# Side-chain replacements in a minibinder against an ASCH domain

The starting design is a 94-residue helical minibinder directed at an ASCH domain-containing protein from Micrococcaceae.

Target sequence: MKALTVRQPWAWAIISGAKTVENRTRRTHHRGRIAIHVAKRPDPDAIWDQEAIPANFGNVIGTVEIVGCHHADDCARHLTRKEGPYTEHCSPFANPDAWHWELAGARPVTPFPATGKLGLWQIDMEETPS

Starting binder sequence: MTDKEVQKAFDEFAEEQKKVLMKFFRENREKIRKMSDEEFERVRDELIRKVNEKFREFLEKYKDQITPRQRKKVENQHRRKFQFLHLIPEAYAQ

Modelled complex:
Amino acid sequence: MKALTVRQPWAWAIISGAKTVENRTRRTHHRGRIAIHVAKRPDPDAIWDQEAIPANFGNVIGTVEIVGCHHADDCARHLTRKEGPYTEHCSPFANPDAWHWELAGARPVTPFPATGKLGLWQIDMEETPS
Amino acid sequence: MTDKEVQKAFDEFAEEQKKVLMKFFRENREKIRKMSDEEFERVRDELIRKVNEKFREFLEKYKDQITPRQRKKVENQHRRKFQFLHLIPEAYAQ
Repeated sequence: MKALTVRQPWAWAIISGAKTVENRTRRTHHRGRIAIHVAKRPDPDAIWDQEAIPANFGNVIGTVEIVGCHHADDCARHLTRKEGPYTEHCSPFANPDAWHWELAGARPVTPFPATGKLGLWQIDMEETPS
Repeated sequence: MTDKEVQKAFDEFAEEQKKVLMKFFRENREKIRKMSDEEFERVRDELIRKVNEKFREFLEKYKDQITPRQRKKVENQHRRKFQFLHLIPEAYAQ
């Protein structure tokens, strides 16, 4: 199974189902279920309540399906529900100047440790049919 | 203003907002856990509105001292730093 390393609080946000877009500098052509691995260090630029969200640093915490990918400049094609004054983006979690990896069907797992790598990396897990 | 001066001004602004938000969560965490989803969404939306209002005041304060590029940079930083507020229902639901 492929895995993606994500910094807190965003790894938790994905597995909770709240965050259905992941921001990356590169597009992906990968589709299907991936594991979400929590980075050892949290996002230093994010403000968040660390007592409300389990840390799980260095652990796989769930799986999610990559169902699409588009650039932030193309979010207008996805915006029937997005009419904010600041941005024409597909999600409140979507960033400008990024590729938006579209995520669905998040599922938690019992957390277990793994060593993360950059980008999509191979982890020894049984792939679950989407 | 230089890029360093703009960054310092924004960092001080963001740190003050962080202190206000963390105090609010610390003092109200148990009350928040007992709210209905609808009540909590109203709290979240009010916090977002207040943070954005304070950021507009920050931008107004510096409007004649920063370039469009510098303004865009701090706007992107502000958006990213406070994206957590959109997790409030999920973070406190259980």

The binder rests mainly on its helix 3, where Q83, H86 and L87 gather around target F93, while E90 and A91 cover target W12. On another side of that helix, K81, F84 and Y92 meet the target stretch from D45 to A52. Helix 1 reaches the same stretch through K18, M22 and R29.

All structures and binding effects described here are computational predictions, not laboratory measurements. Each mutant is built from and compared with the current lead, initially the starting design. Residues belong to the binder unless marked as the target's.

## 1. K18M

K18M is predicted to be deleterious. Methionine lies against target I47 as lysine did, but K81 and F82 lose their packing on that residue, and F84 leaves target W48. Removing the charge appears to unsettle neighboring contacts.

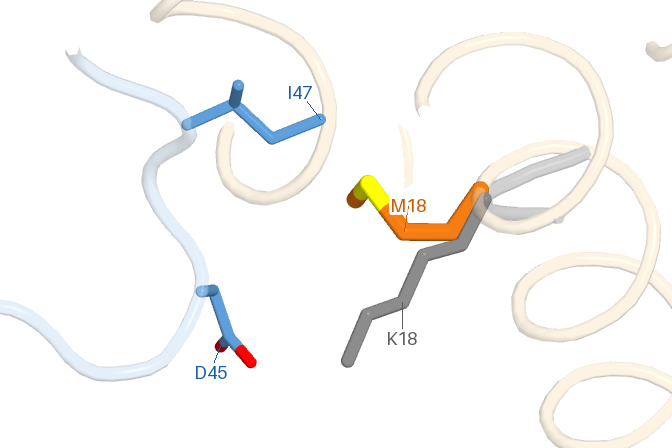
K18M near target D45 and I47, with the old binder overlaid on the new pose, the old side chain gray, the new one orange and target residues blue. In every panel, a dashed line is a polar contact in that particular model; the text goes by what most predictions agree on, which may be fewer bonds.

## 2. Q83E

The Q83E mutant ranks far lower. In helix 3, glutamine packs against target W10 and F93 and hydrogen-bonds to target N95 and the backbone of target P92 and F93. With glutamate, no reliable binding pose emerges. The likely reason is that a carboxylate cannot donate hydrogen bonds to backbone carbonyls and is costly to bury beside aromatic rings.

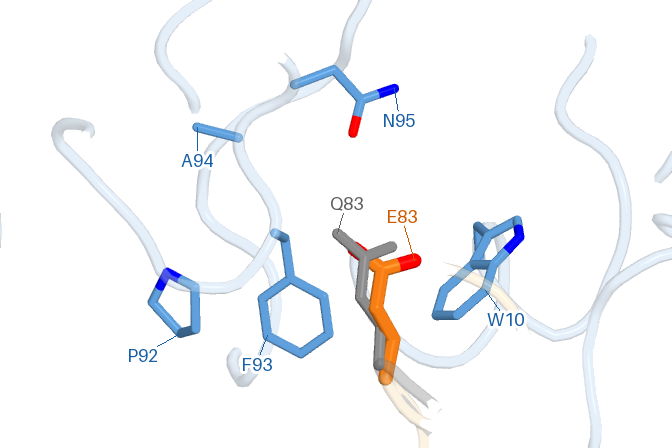
Q83E with target W10, P92, F93 and N95.

## 3. F55V

F55V is predicted to be strongly beneficial and becomes the current lead. In helix 2, phenylalanine only grazes target Y86, whereas valine settles against target P85. Elsewhere, R33 gains a hydrogen bond to the target E51 backbone, R29 loses its salt bridge to that residue, and F84 trades target I47 for target P9. The benefit may reflect this wider reseating.

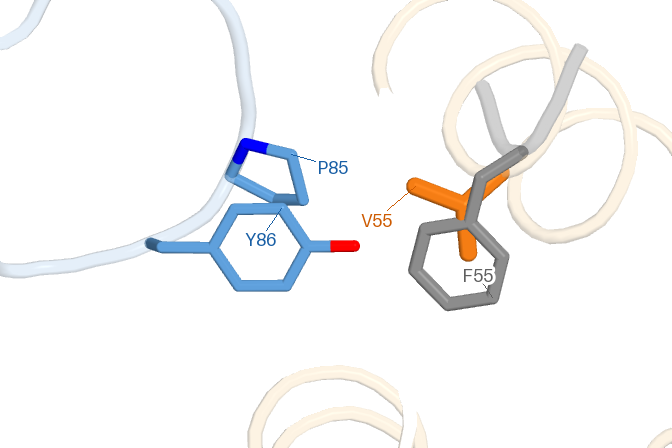
F55V with target P85 and Y86.

## 4. Y92H

Y92H ranks far below the current lead. Tyrosine, at the end of helix 3, hydrogen-bonds to target D49 and packs against target D49 and A52. Histidine only brushes the alanine and is probably too short to reach the aspartate. The R33 bond to target E51 also disappears.

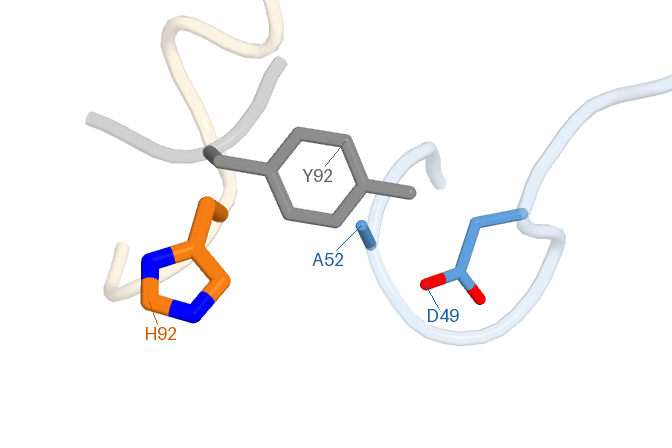
Y92H with target D49 and A52.

## 5. K81H

A strongly deleterious effect is predicted for K81H. Lysine hydrogen-bonds to the target D45 backbone and lies along target I47, with which it also shares a backbone-to-backbone hydrogen bond. Histidine merely packs on target D45, suggesting that a short ring cannot hold this loop. In helix 1, F25, R29 and R33 also lose contacts.

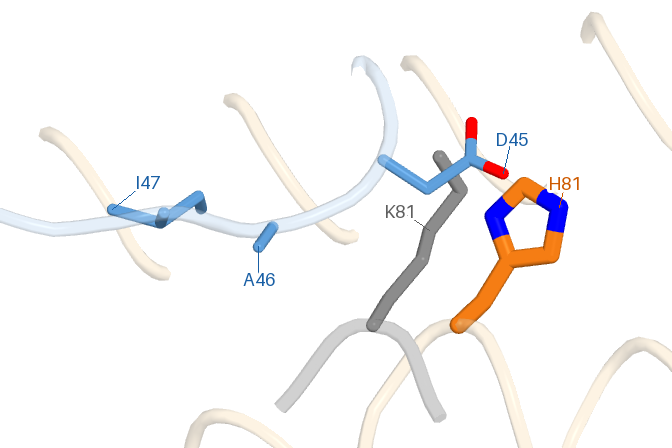
K81H with target D45, A46 and I47.

## 6. K81R

K81R also ranks far lower. Arginine retains the positive charge and the packing and backbone pairing with target I47, but loses the hydrogen bond to the target D45 backbone. R33 again releases its bond to target E51. Charge alone seems insufficient, and lysine's compact amino group may fit this backbone better.

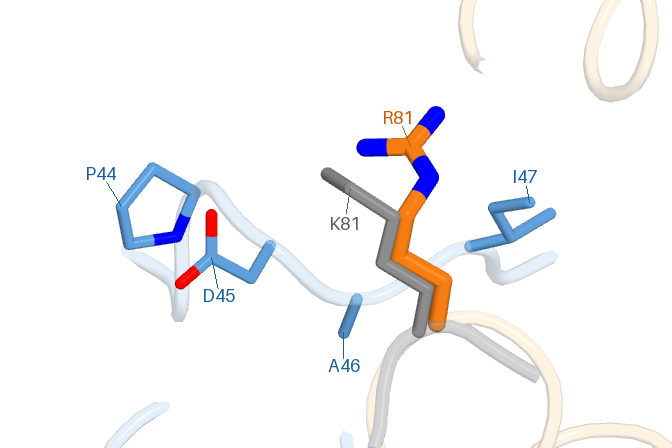
K81R with target P44, D45, A46 and I47.

## 7. N52E+V55F

N52E+V55F is predicted to be beneficial, and the pair is carried forward. Both helix 2 positions lose steady contact with the target: N52 had packed on target E83 and Y86, and V55 on target P85. Because V55F restores the original residue, the new lead differs from the start only by N52E, which accounts for its advantage over that design. The contacts do not explain why.

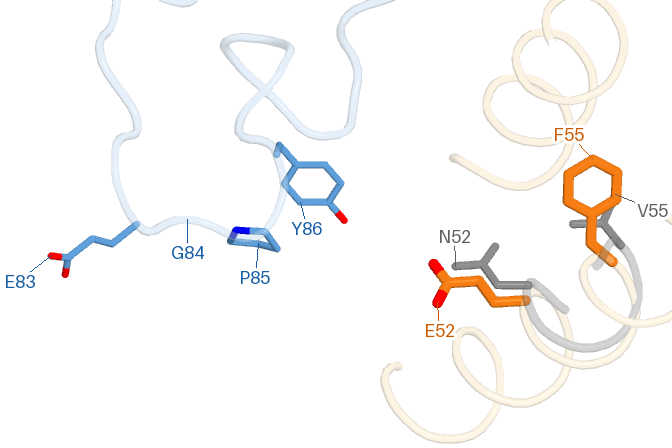
N52E+V55F with target E83, P85 and Y86.

## 8. F82V+F84W

The F82V+F84W mutant ranks far lower. Position 82 moves from target I47 to target Y86, while position 84 abandons target P9, W48 and D49 for target I47. A new salt bridge between K72 and target D97 accompanies lost contacts at F25, R29 and R33. The altered aromatic bulk probably shifts helix 3, although neither replacement is tested alone.

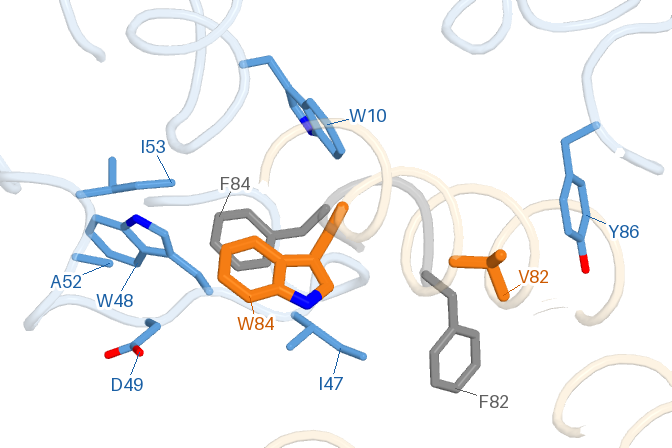
F82V+F84W with target I47, W48, D49 and Y86.

## 9. L87Y

L87Y is predicted to be highly deleterious. Tyrosine keeps leucine's packing on target W12, A13 and F93 and extends to target I53. However, E90 loses target W12, F84 loses target D49, and the R33 hydrogen bond breaks. The larger, more polar side chain probably crowds this hydrophobic patch.

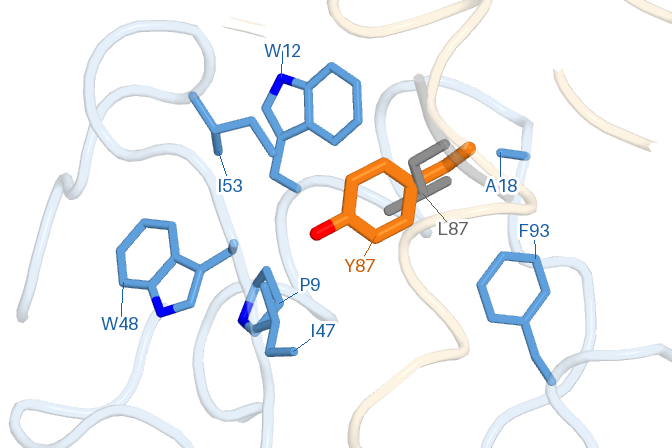
L87Y with target W12, I53 and F93.

## 10. F40R

F40R ranks higher and becomes the current lead. Neither side chain at this helix 2 position makes lasting contact with the target. Q83 gains a hydrogen bond to the target F93 backbone, while L87 loses its packing on target W12. The benefit is presumably indirect, and these small shifts do not establish its cause.

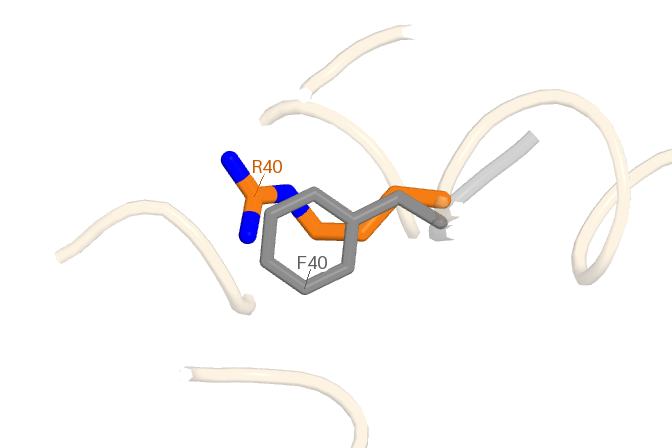
F40R, with no target residue near enough to be drawn.

## 11. F25L+R29E

The prediction for F25L+R29E is deleterious. Leucine hardly reaches target D49, against which phenylalanine packed. R29 had formed a salt bridge with that aspartate and packed on target E51, whereas glutamate puts a negative charge beside both. Repulsion is a plausible cause, but it cannot be separated from the lost packing.

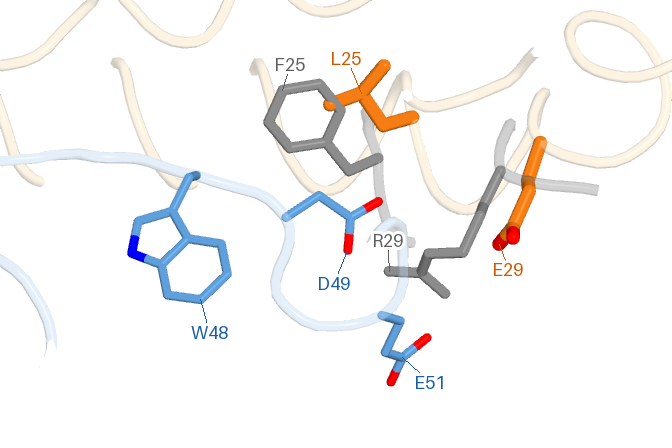
F25L+R29E with target W48, D49 and E51.

## 12. Y92K

Y92K ranks far below the current lead. Although lysine could in principle pair with target D49, it finds no steady partner, losing tyrosine's hydrogen bond and packing. F84 also slips off target P9 and D49. Together with Y92H, this suggests that the site needs a rigid ring carrying a well-placed hydrogen-bond donor.

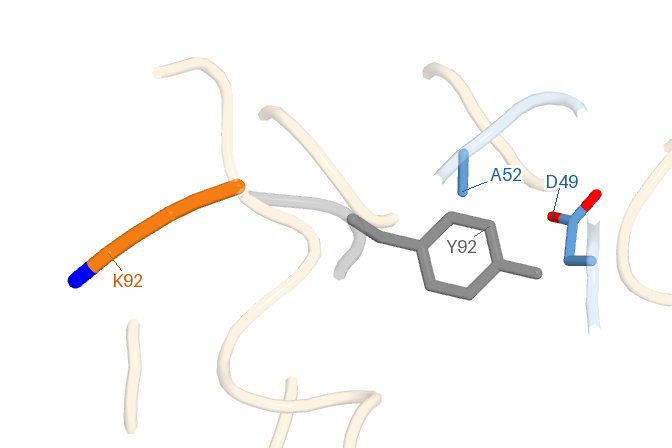
Y92K with target D49 and A52.

## 13. L21F+F84Y

L21F+F84Y is predicted to be neutral and is not retained. At position 21 in helix 1, phenylalanine only skims target I47, where leucine packed. Tyrosine at position 84 preserves the contacts with target P9, W48 and D49, suggesting room for an added hydroxyl.

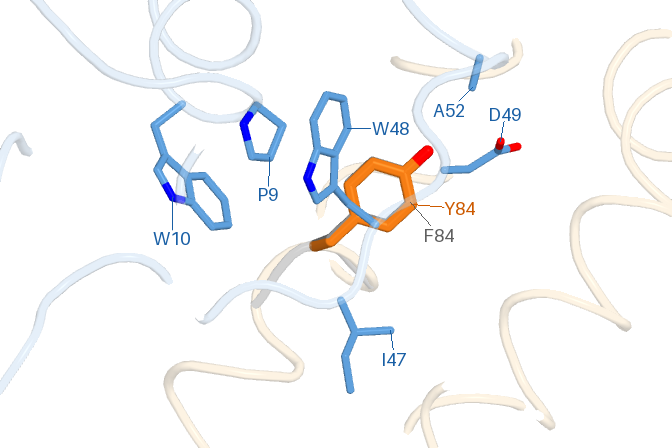
F84Y with target P9, W48 and D49.

## 14. E52W

E52W ranks level with the current lead, which stays in place. Unlike glutamate, tryptophan packs against target P85 and Y86. I48 also reaches target P85, and K72 forms a salt bridge with target E88. Extra contact along this edge apparently brings no net gain.

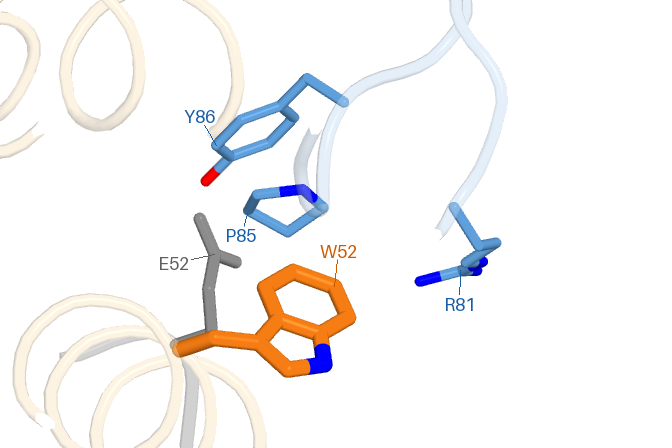
E52W with target R81, P85 and Y86.

## 15. R79V+K81Y

The R79V+K81Y mutant ranks lower. In helix 3, valine cannot reproduce arginine's hydrogen bonds to the backbone of target S91 and A94. Tyrosine keeps the contacts with target I47 and hydrogen-bonds to target D45, but no longer to its backbone. That loss recalls the other replacements of K81, although either change could contribute here.

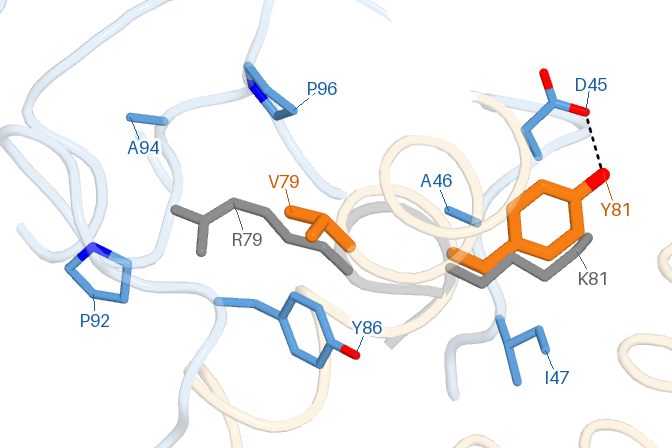
R79V+K81Y with target D45, I47, A94 and P96.

## 16. R79I+H86Y

A neutral effect is predicted for R79I+H86Y, so the lead is unchanged. Isoleucine gives up the bonds to target S91 and A94 and packs on target P85. Tyrosine keeps histidine's contacts with target P92 and F93 and adds target Y86. Either the arginine's bonds are dispensable or the new packing offsets their loss.

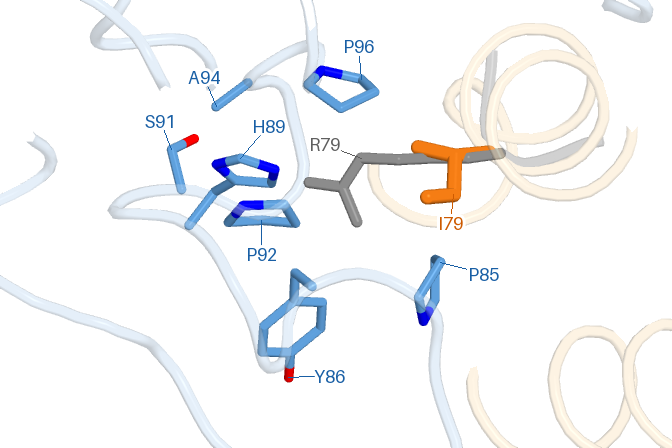
R79I with target P85, S91 and A94.

## 17. I48L

I48L leaves the ranking essentially unchanged and is not adopted. Neither isomer at this helix 2 position holds a contact with the target, which probably explains the tolerance. Elsewhere, R80 exchanges packing on target N95 for a salt bridge with target D43, and L87 regains target W12.

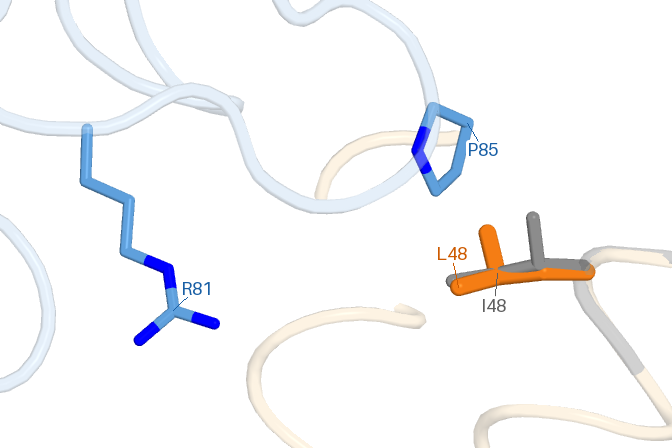
I48L with target R81 and P85.

## The final design and what the target favors

The best design is the starting binder with F40R+N52E. It ranks far above the start and has a confidently predicted interface, although neither new side chain steadily touches the target.

Final binder sequence: MTDKEVQKAFDEFAEEQKKVLMKFFRENREKIRKMSDEERERVRDELIRKVEEKFREFLEKYKDQITPRQRKKVENQHRRKFQFLHLIPEAYAQ

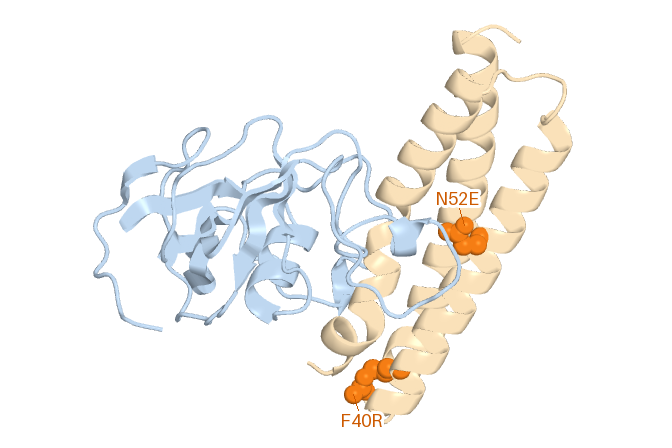
The final complex, with the target pale blue, the binder pale orange and the side chains that differ from the start shown as orange spheres.

The predictions favor an interface carried by helix 3. They call for a neutral hydrogen-bond donor at Q83 facing the target P92 and F93 backbone, lysine at 81 for the target D45 backbone, and tyrosine at 92 for target D49. Leucine suits position 87 beside target A13 and F93, and phenylalanine or tyrosine suits position 84 against target P9 and W48.

Helix 1 appears to provide support through K18 on target I47, and through F25, R29 and R33 along acidic target D49 and E51. The R33 backbone bond is missing in many lower-ranked mutants, although that position is never varied. Helix 2 is more tolerant, with predicted gains that need no direct contact.

The predictions disfavor a carboxylate at 83, a bulky ring at 87, histidine or arginine at 81, and histidine or lysine at 92. Evidence from paired replacements also argues against an acid at 29 and against combining a small residue at 82 with tryptophan at 84.